The binder covers a patch on a putative ATP-dependent zinc protease domain-containing protein from Flavobacteriia. This surface combines an exposed strand, a nonpolar spot formed by prolines and a methionine, and several acidic side chains. The 79-residue minibinder meets it mainly with its first helix and third strand.

Target sequence: MAKRVLGRIETVDLPSIPWMAVECRIDTGAFRSSMHCEDIHVESDGGVSVLVVTFQGEDSHTEHRFTDFRETQVKSSNGLSENRFLVTLPVHIFGTDFSTEFTLTNRTEMKYPVLLGRTFLRHGFIVDVRRTNQSLKAPR

Starting binder: GEEEEEEEEEERRRRKMLKMLRYIKSIEFKYDKEKKRFIVIYYIKRAKQPSEQTLDAEQFKIFMKAFILAAKEFAEEAQ

Folding the sequences together gives this model.
Amino acid sequence: MAKRVLGRIETVDLPSIPWMAVECRIDTGAFRSSMHCEDIHVESDGGVSVLVVTFQGEDSHTEHRFTDFRETQVKSSNGLSENRFLVTLPVHIFGTDFSTEFTLTNRTEMKYPVLLGRTFLRHGFIVDVRRTNQSLKAPR
Amino acid sequence: GEEEEEEEEEERRRRKMLKMLRYIKSIEFKYDKEKKRFIVIYYIKRAKQPSEQTLDAEQFKIFMKAFILAAKEFAEEAQ
């Protein structure tokens, strides 16, 4: 089967946020995709845990709530525990939707708030680091 | 100047909203009176769960301006 080519920078739609025409970095060095958020915490709503996330979105940072999310705790090199929150979101590229899990992180001064890692790239992509914006050349 | 720049931003918001409308199955609007927050819930065709977005009054006004303009164009396309 012919695989689609991604450059090192591509443009996707993230309809669940929503955030359209987002420039993202293609990161073959990362296992999982990641997304910058300004704030992230858990609330209890009627006995149900809800992940509350503030995304960078289209024009202003907006708050989103998720009931289907994963939480893990990892120990950093300095011995402190850190929470990691993950949500599965659709990504639209090349006229097709792909579901992938994002680690939600707060990263100051990011040029590319969205990184697509290997678990996304396994959807039949090849990465050509000499190229960019192959997604803008394809039918939508 | 500033007026032309604002018009360009409004057109950008309208175009992106129109694109978003093509992804949804349905959309709900709610107002949480206790928290004084507007809630927009998107049912996206291929999403694992609906997307719930919370907006303050200023954010909601910006959202609704783009939504109204895009929804009018979307409705004309459905003819």

All structures and binding effects here are computed with a model, and none is measured. Each variant is compared with the parent sequence, the best design up to that point.

## M20L, E52K and Q53V

Do M20L, E52K and Q53V together give a gain in affinity? No, predicted affinity falls sharply. In the parent sequence, binder M20 rests against target P18 and M20, E52 forms a salt bridge with target R65, and Q53 hydrogen-bonds to target T62. The variant has no reliable placement, and this result alone cannot single out a replacement.

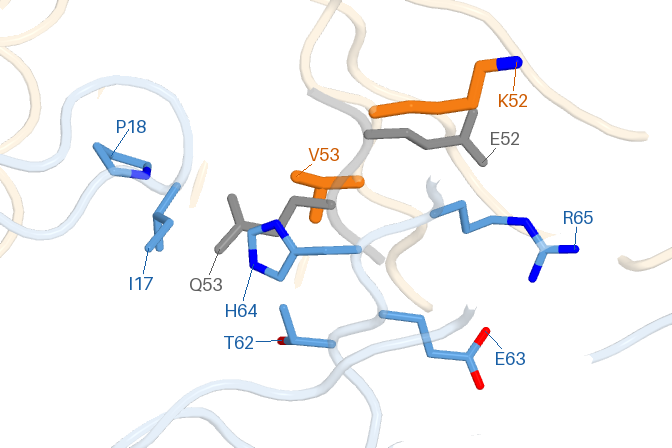
Q53V and E52K near target T62, E63, H64 and R65, with old side chains gray, new ones orange and target residues blue. The close-ups each come from a single predicted structure, whose polar contacts are dashed; the description keeps to bonds found in a majority of the models.

## Y23R

Is binding diminished in the Y23R variant? Yes, modelled binding is greatly diminished. Y23, on the binder's first helix, hydrogen-bonds to target D13 and lies against target P15, M20 and H92. With arginine, no convincing complex emerges, suggesting that a flexible, charged chain cannot stand in for the aromatic ring, even with acids nearby.

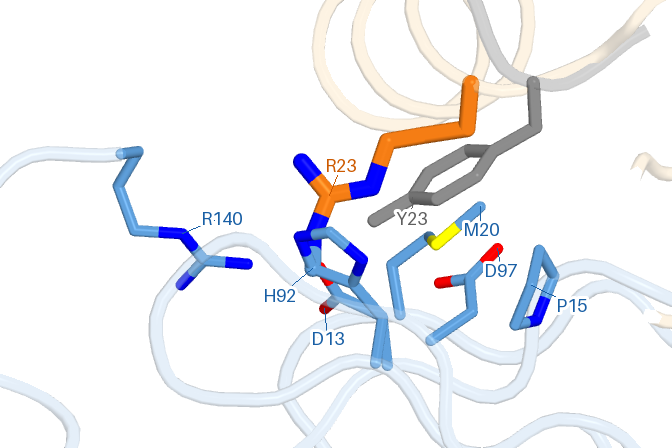
Y23R among target D13, P15, M20, H92 and D97.

## Q53D

Does Q53D impair binding? Yes, severely, according to the prediction. Q53, on the binder's third strand, contacts target T62 and H64, whereas the variant finds no dependable position. Aspartate is shorter, charged and unable to donate a side-chain hydrogen bond, any of which could matter.

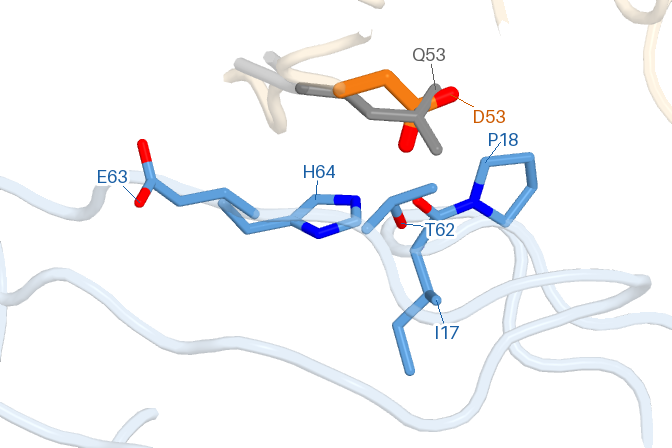
Q53D laid onto the parent's pose, near target I17, T62 and H64.

## M20L and E52K

Would you call M20L with E52K a gain or a loss? A predicted gain, and this variant becomes the parent sequence. Leucine keeps the helix's nonpolar contact with target P18 and M20. On the binder's third strand, position 52 switches both its backbone hydrogen bond and its salt bridge from target R65 to E63, as suits the reversed charge.

Either replacement could be responsible. Since the same pair fares so poorly alongside Q53V, that valine is the likely cause of the earlier loss.

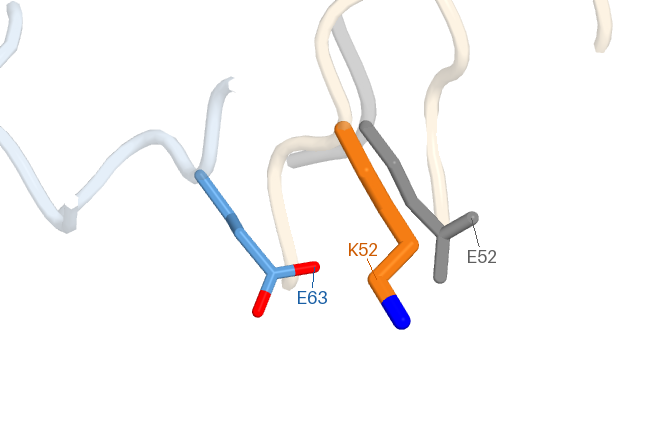
E52K beside target E63, with the old binder laid onto the new pose.

## K19R

What is your verdict on K19R: tighter, looser or the same? Tighter in the model, so it is carried forward. This helix position keeps its salt bridge to target D13 and now also leans against target R140. Arginine's broad, flat end may add enough contact to outweigh the nearby like charge.

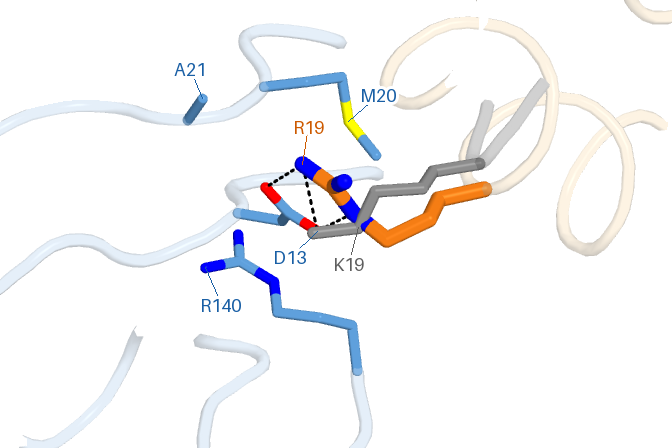
K19R near target D13 and R140.

## Q53V

Does Q53V alone bring a gain in affinity? No, it greatly reduces predicted affinity. In this parent sequence, binder Q53 hydrogen-bonds to the backbone of target S60. Valine only grazes target I17, T62, E63 and H64, and the binder shifts. Together with Q53D, this suggests a need for glutamine's reach and hydrogen-bonding amide.

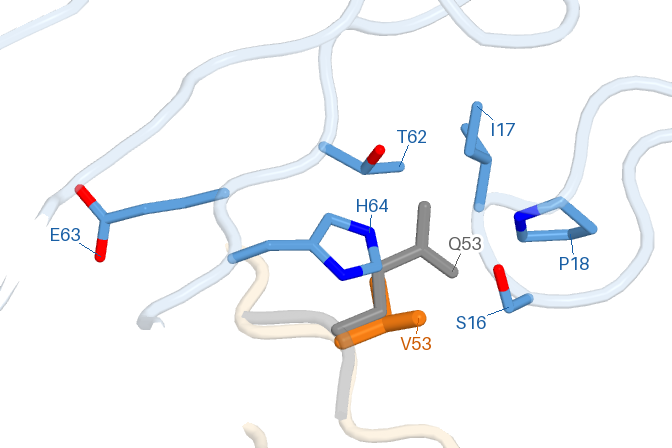
Q53V near target I17, T62, E63 and H64, with the old binder laid onto the new pose.

## A47V

Is binding diminished in the A47V variant? Yes, it is predicted to weaken. Alanine in this binder loop scarcely reaches target S16 and H64, while valine settles against S16. Elsewhere, binder Y23 trades its hydrogen bonds to target H92 and D97 for one to D13. That rearrangement may cost more than the new contact supplies.

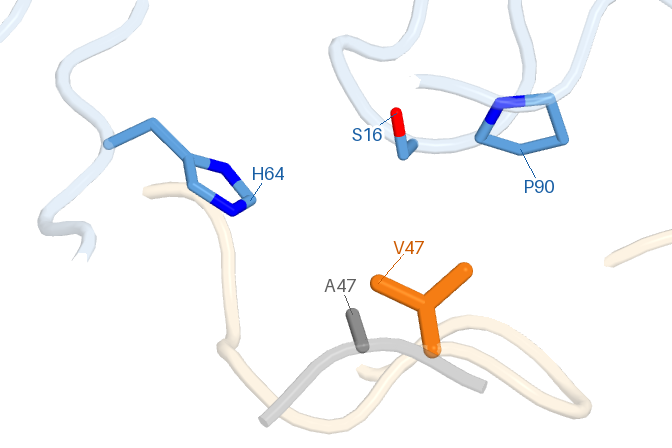
A47V near target S16, H64 and P90.

## L20M and K52T

Do L20M and K52T impair binding? Yes, computed binding is impaired. Methionine still meets target P18 and M20, and threonine keeps the backbone hydrogen bond to target E63, so these contacts explain little. Leucine's shape or lysine's charge may matter, but the two are not separated here.

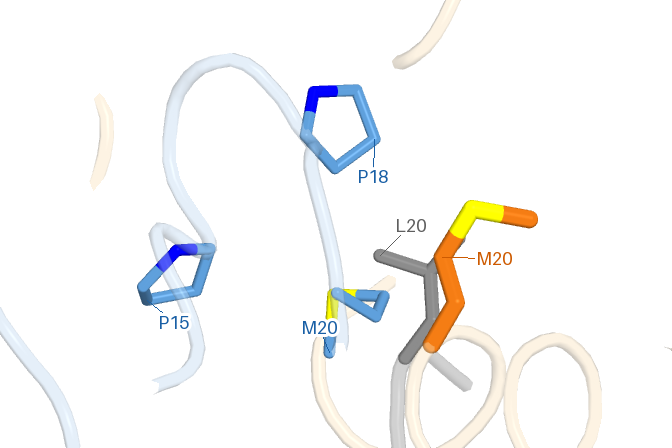
L20M against target P15, P18 and M20.

## R19L, L20Q and Y23R

In your view, is the variant with R19L, L20Q and Y23R a gain or a loss? A large predicted loss, with no trustworthy bound arrangement. The helix gives up the charge that pairs with target D13, the leucine covering target P18 and M20, and the ring against target P15. Y23R is damaging by itself in the starting design, so the share of the other replacements is unknown.

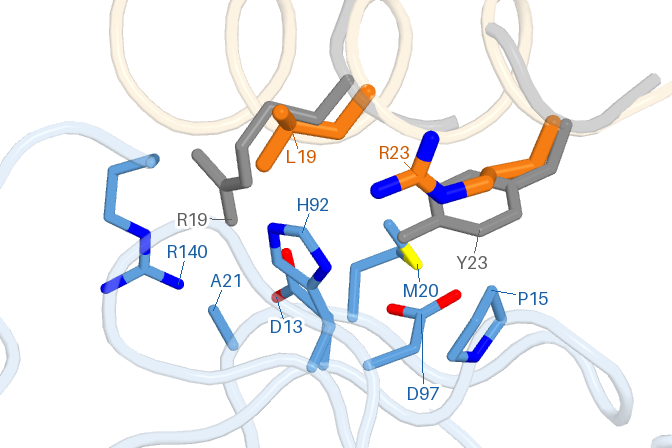
Y23R and R19L laid onto the parent's pose, near target D13, P15, H92, D97 and R140.

## L55M

Is binding tighter, looser or the same with L55M? About the same in the prediction, and the parent sequence stays. Both side chains merely brush target S60, so swapping one nonpolar group for another probably has little to act on.

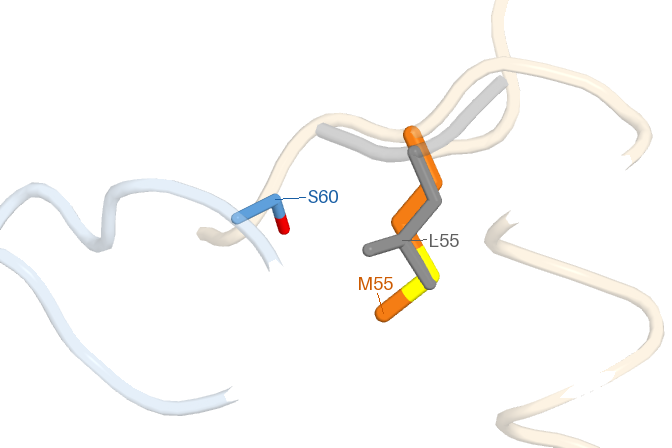
L55M beside target S60.

## Y42V

Is Y42V a gain-of-affinity replacement? No, predicted affinity is essentially unchanged, and tyrosine is retained. Y42, on the binder's second strand, touches target P18, while valine makes no lasting contact. Binder I44 now meets that proline, which may compensate.

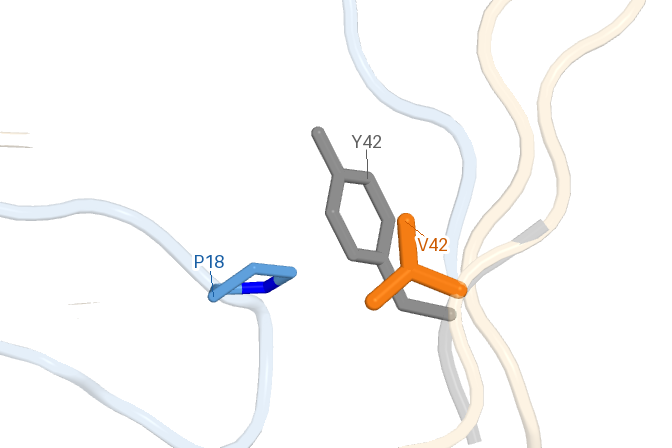
Y42V near target P18.

## K16E and I44M

Is binding diminished with K16E and I44M? No, modelled binding holds about level, though neither is kept. Binder position 16 exchanges a salt bridge with target E58 for a like-charge encounter, yet still lies against target M20 and A21. Methionine at 44 keeps contact with target S16 and adds P18. The effects may cancel, or both may be small.

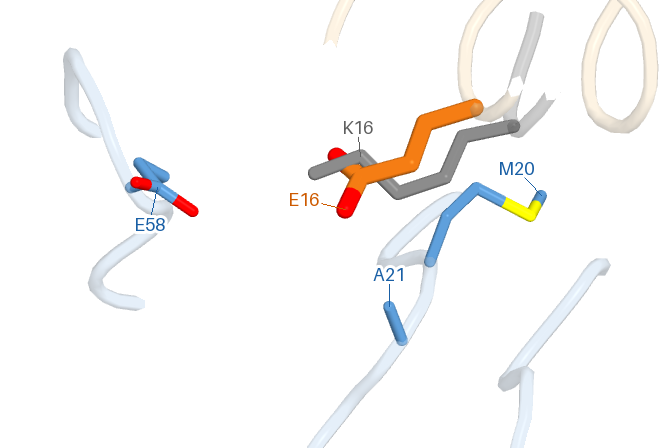
K16E near target M20, A21 and E58.

## R19K, Y23Q and S51E

Do R19K, Y23Q and S51E impair binding? Yes, predicted binding is badly impaired, and the binder cannot be placed with confidence. The variant undoes the favorable arginine and removes the tyrosine that bonds to target H92 and D97. It also puts a larger, charged group where serine hydrogen-bonds to target H64 and the backbone of target I17. Any of these could contribute.

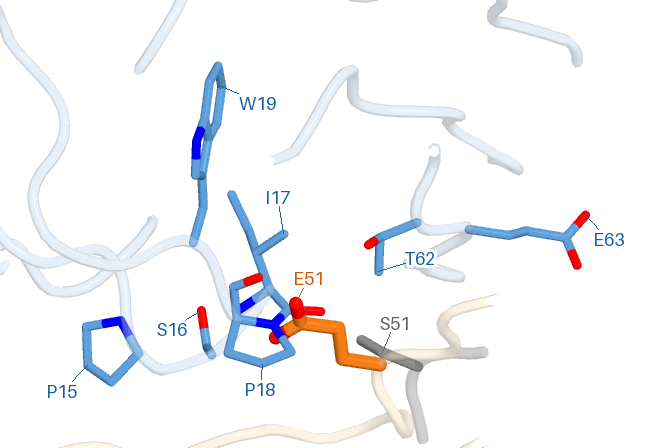
S51E laid onto the parent's pose, near target S16, I17 and P18.

## R22P, A47V and A78Q

Would you judge R22P, A47V and A78Q together a gain or a loss? A gain in the model, and all three enter the parent sequence. Valine again rests on target S16, but this time binder Y23 keeps its bonds to target H92 and D97. Proline at 22 removes a faint contact with target R140, and binder position 78 has no stable contact before or after.

Because A47V alone is unfavorable, one or both companions evidently matter. Removing a positive charge near target R140 might help, but proline usually strains a helix, and the contacts do not settle the cause.

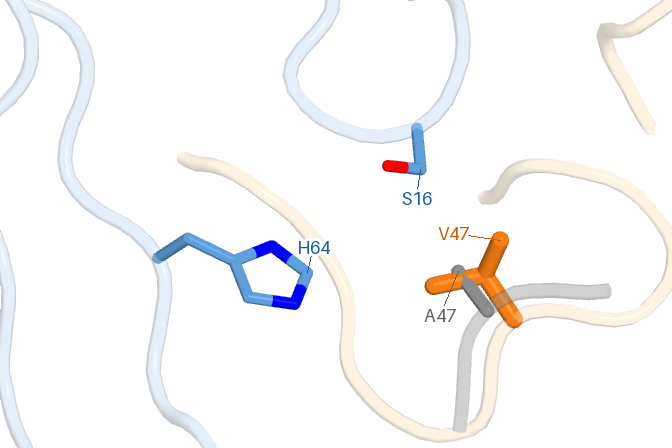
A47V beside target S16 and H64.

## K16E, Q49N and L55M

What is your verdict on K16E, Q49N and L55M: tighter, looser or the same? Much the same as computed, so none is adopted. The salt bridge to target E58 disappears, while packing against target M20 and A21 persists. Binder loop position 49 swaps contact with target R65 and T67 for a hydrogen bond to the R65 backbone, and position 55 remains peripheral. Again, that salt bridge looks dispensable.

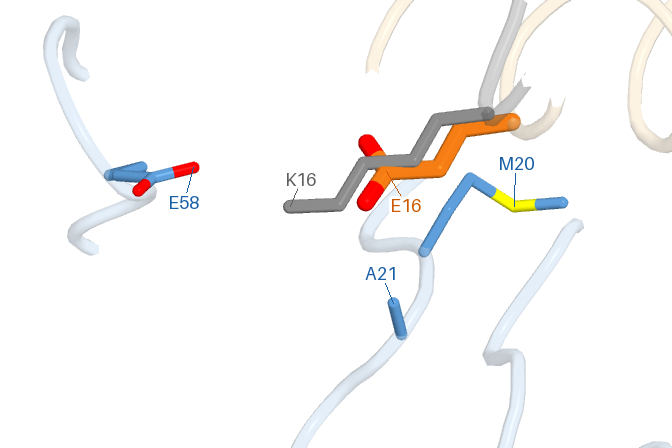
K16E alongside target M20, A21 and E58.

## E10Q, Q49N and L55M

Do E10Q, Q49N and L55M raise affinity? No, expected affinity hardly moves, and the parent sequence stands. Binder position 10 has no persistent partner, N49 again bonds to the backbone of target R65, and M55 skims target S60. A salt bridge from binder K52 to target E63 reappears without an evident net benefit.

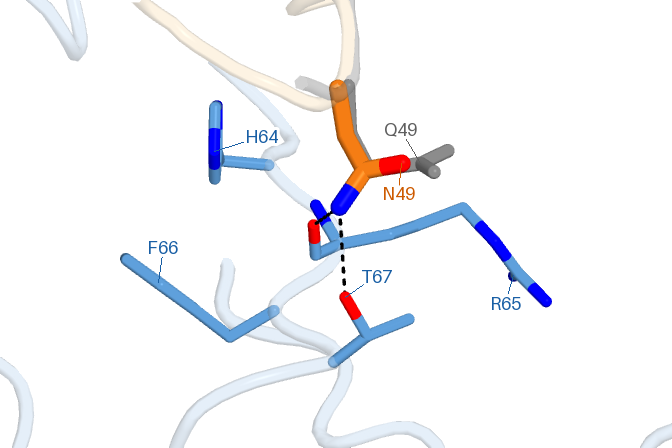
Q49N near target H64, R65, F66 and T67.

## F74Y

Is binding diminished in the F74Y variant? No, it is predicted to be about the same, and the replacement is not kept. Neither ring at this position on the binder's second helix engages the target, which probably explains why the added hydroxyl matters little.

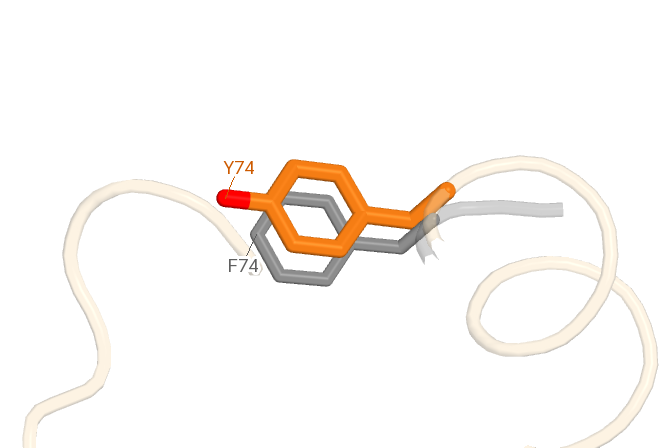
F74Y, with no target residue close enough to draw.

## What the predictions favor

The best design comes from the R22P, A47V and A78Q variant, which also carries K19R, M20L and E52K. Its predicted binding is far better than that of the starting design, and its interface is modelled with confidence.

Final binder: GEEEEEEEEEERRRRKMLRLLPYIKSIEFKYDKEKKRFIVIYYIKRVKQPSKQTLDAEQFKIFMKAFILAAKEFAEEQQ

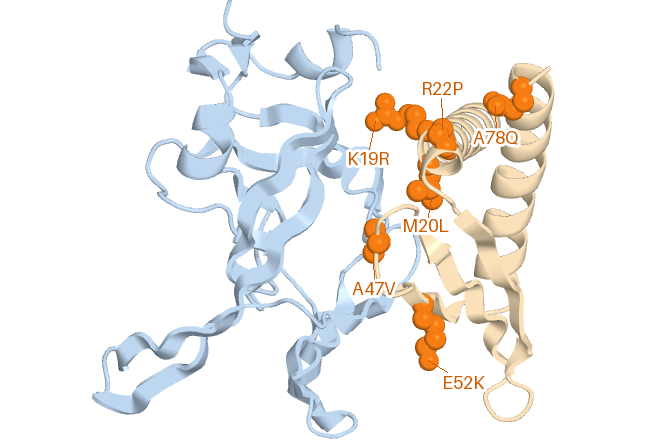
The whole final complex, with the target pale blue, the binder pale orange and side chains that differ from the start as orange spheres.

On the binder's first helix, the predictions favor arginine at 19 to pair with target D13, a nonpolar residue at 20 over target P18 and M20, and tyrosine at 23 to cover target P15 while bonding to H92 and D97. Leucine at 20 and lysine at 52 are supported only as a pair.

On the third strand, they favor hydrogen bonding: glutamine at 53 reaching the backbone of target S60, and the backbone of 52 pairing with target E63. Serine at 51 fits between target I17 and H64, though it is never tested alone. Binder positions 16, 42, 44, 49 and 55 tolerate the replacements tried, some only in combination, while valine at 47 is favored only alongside R22P and A78Q.

The clearest things to avoid, by these predictions, are aspartate or valine at binder position 53 and arginine in place of the aromatic ring at 23.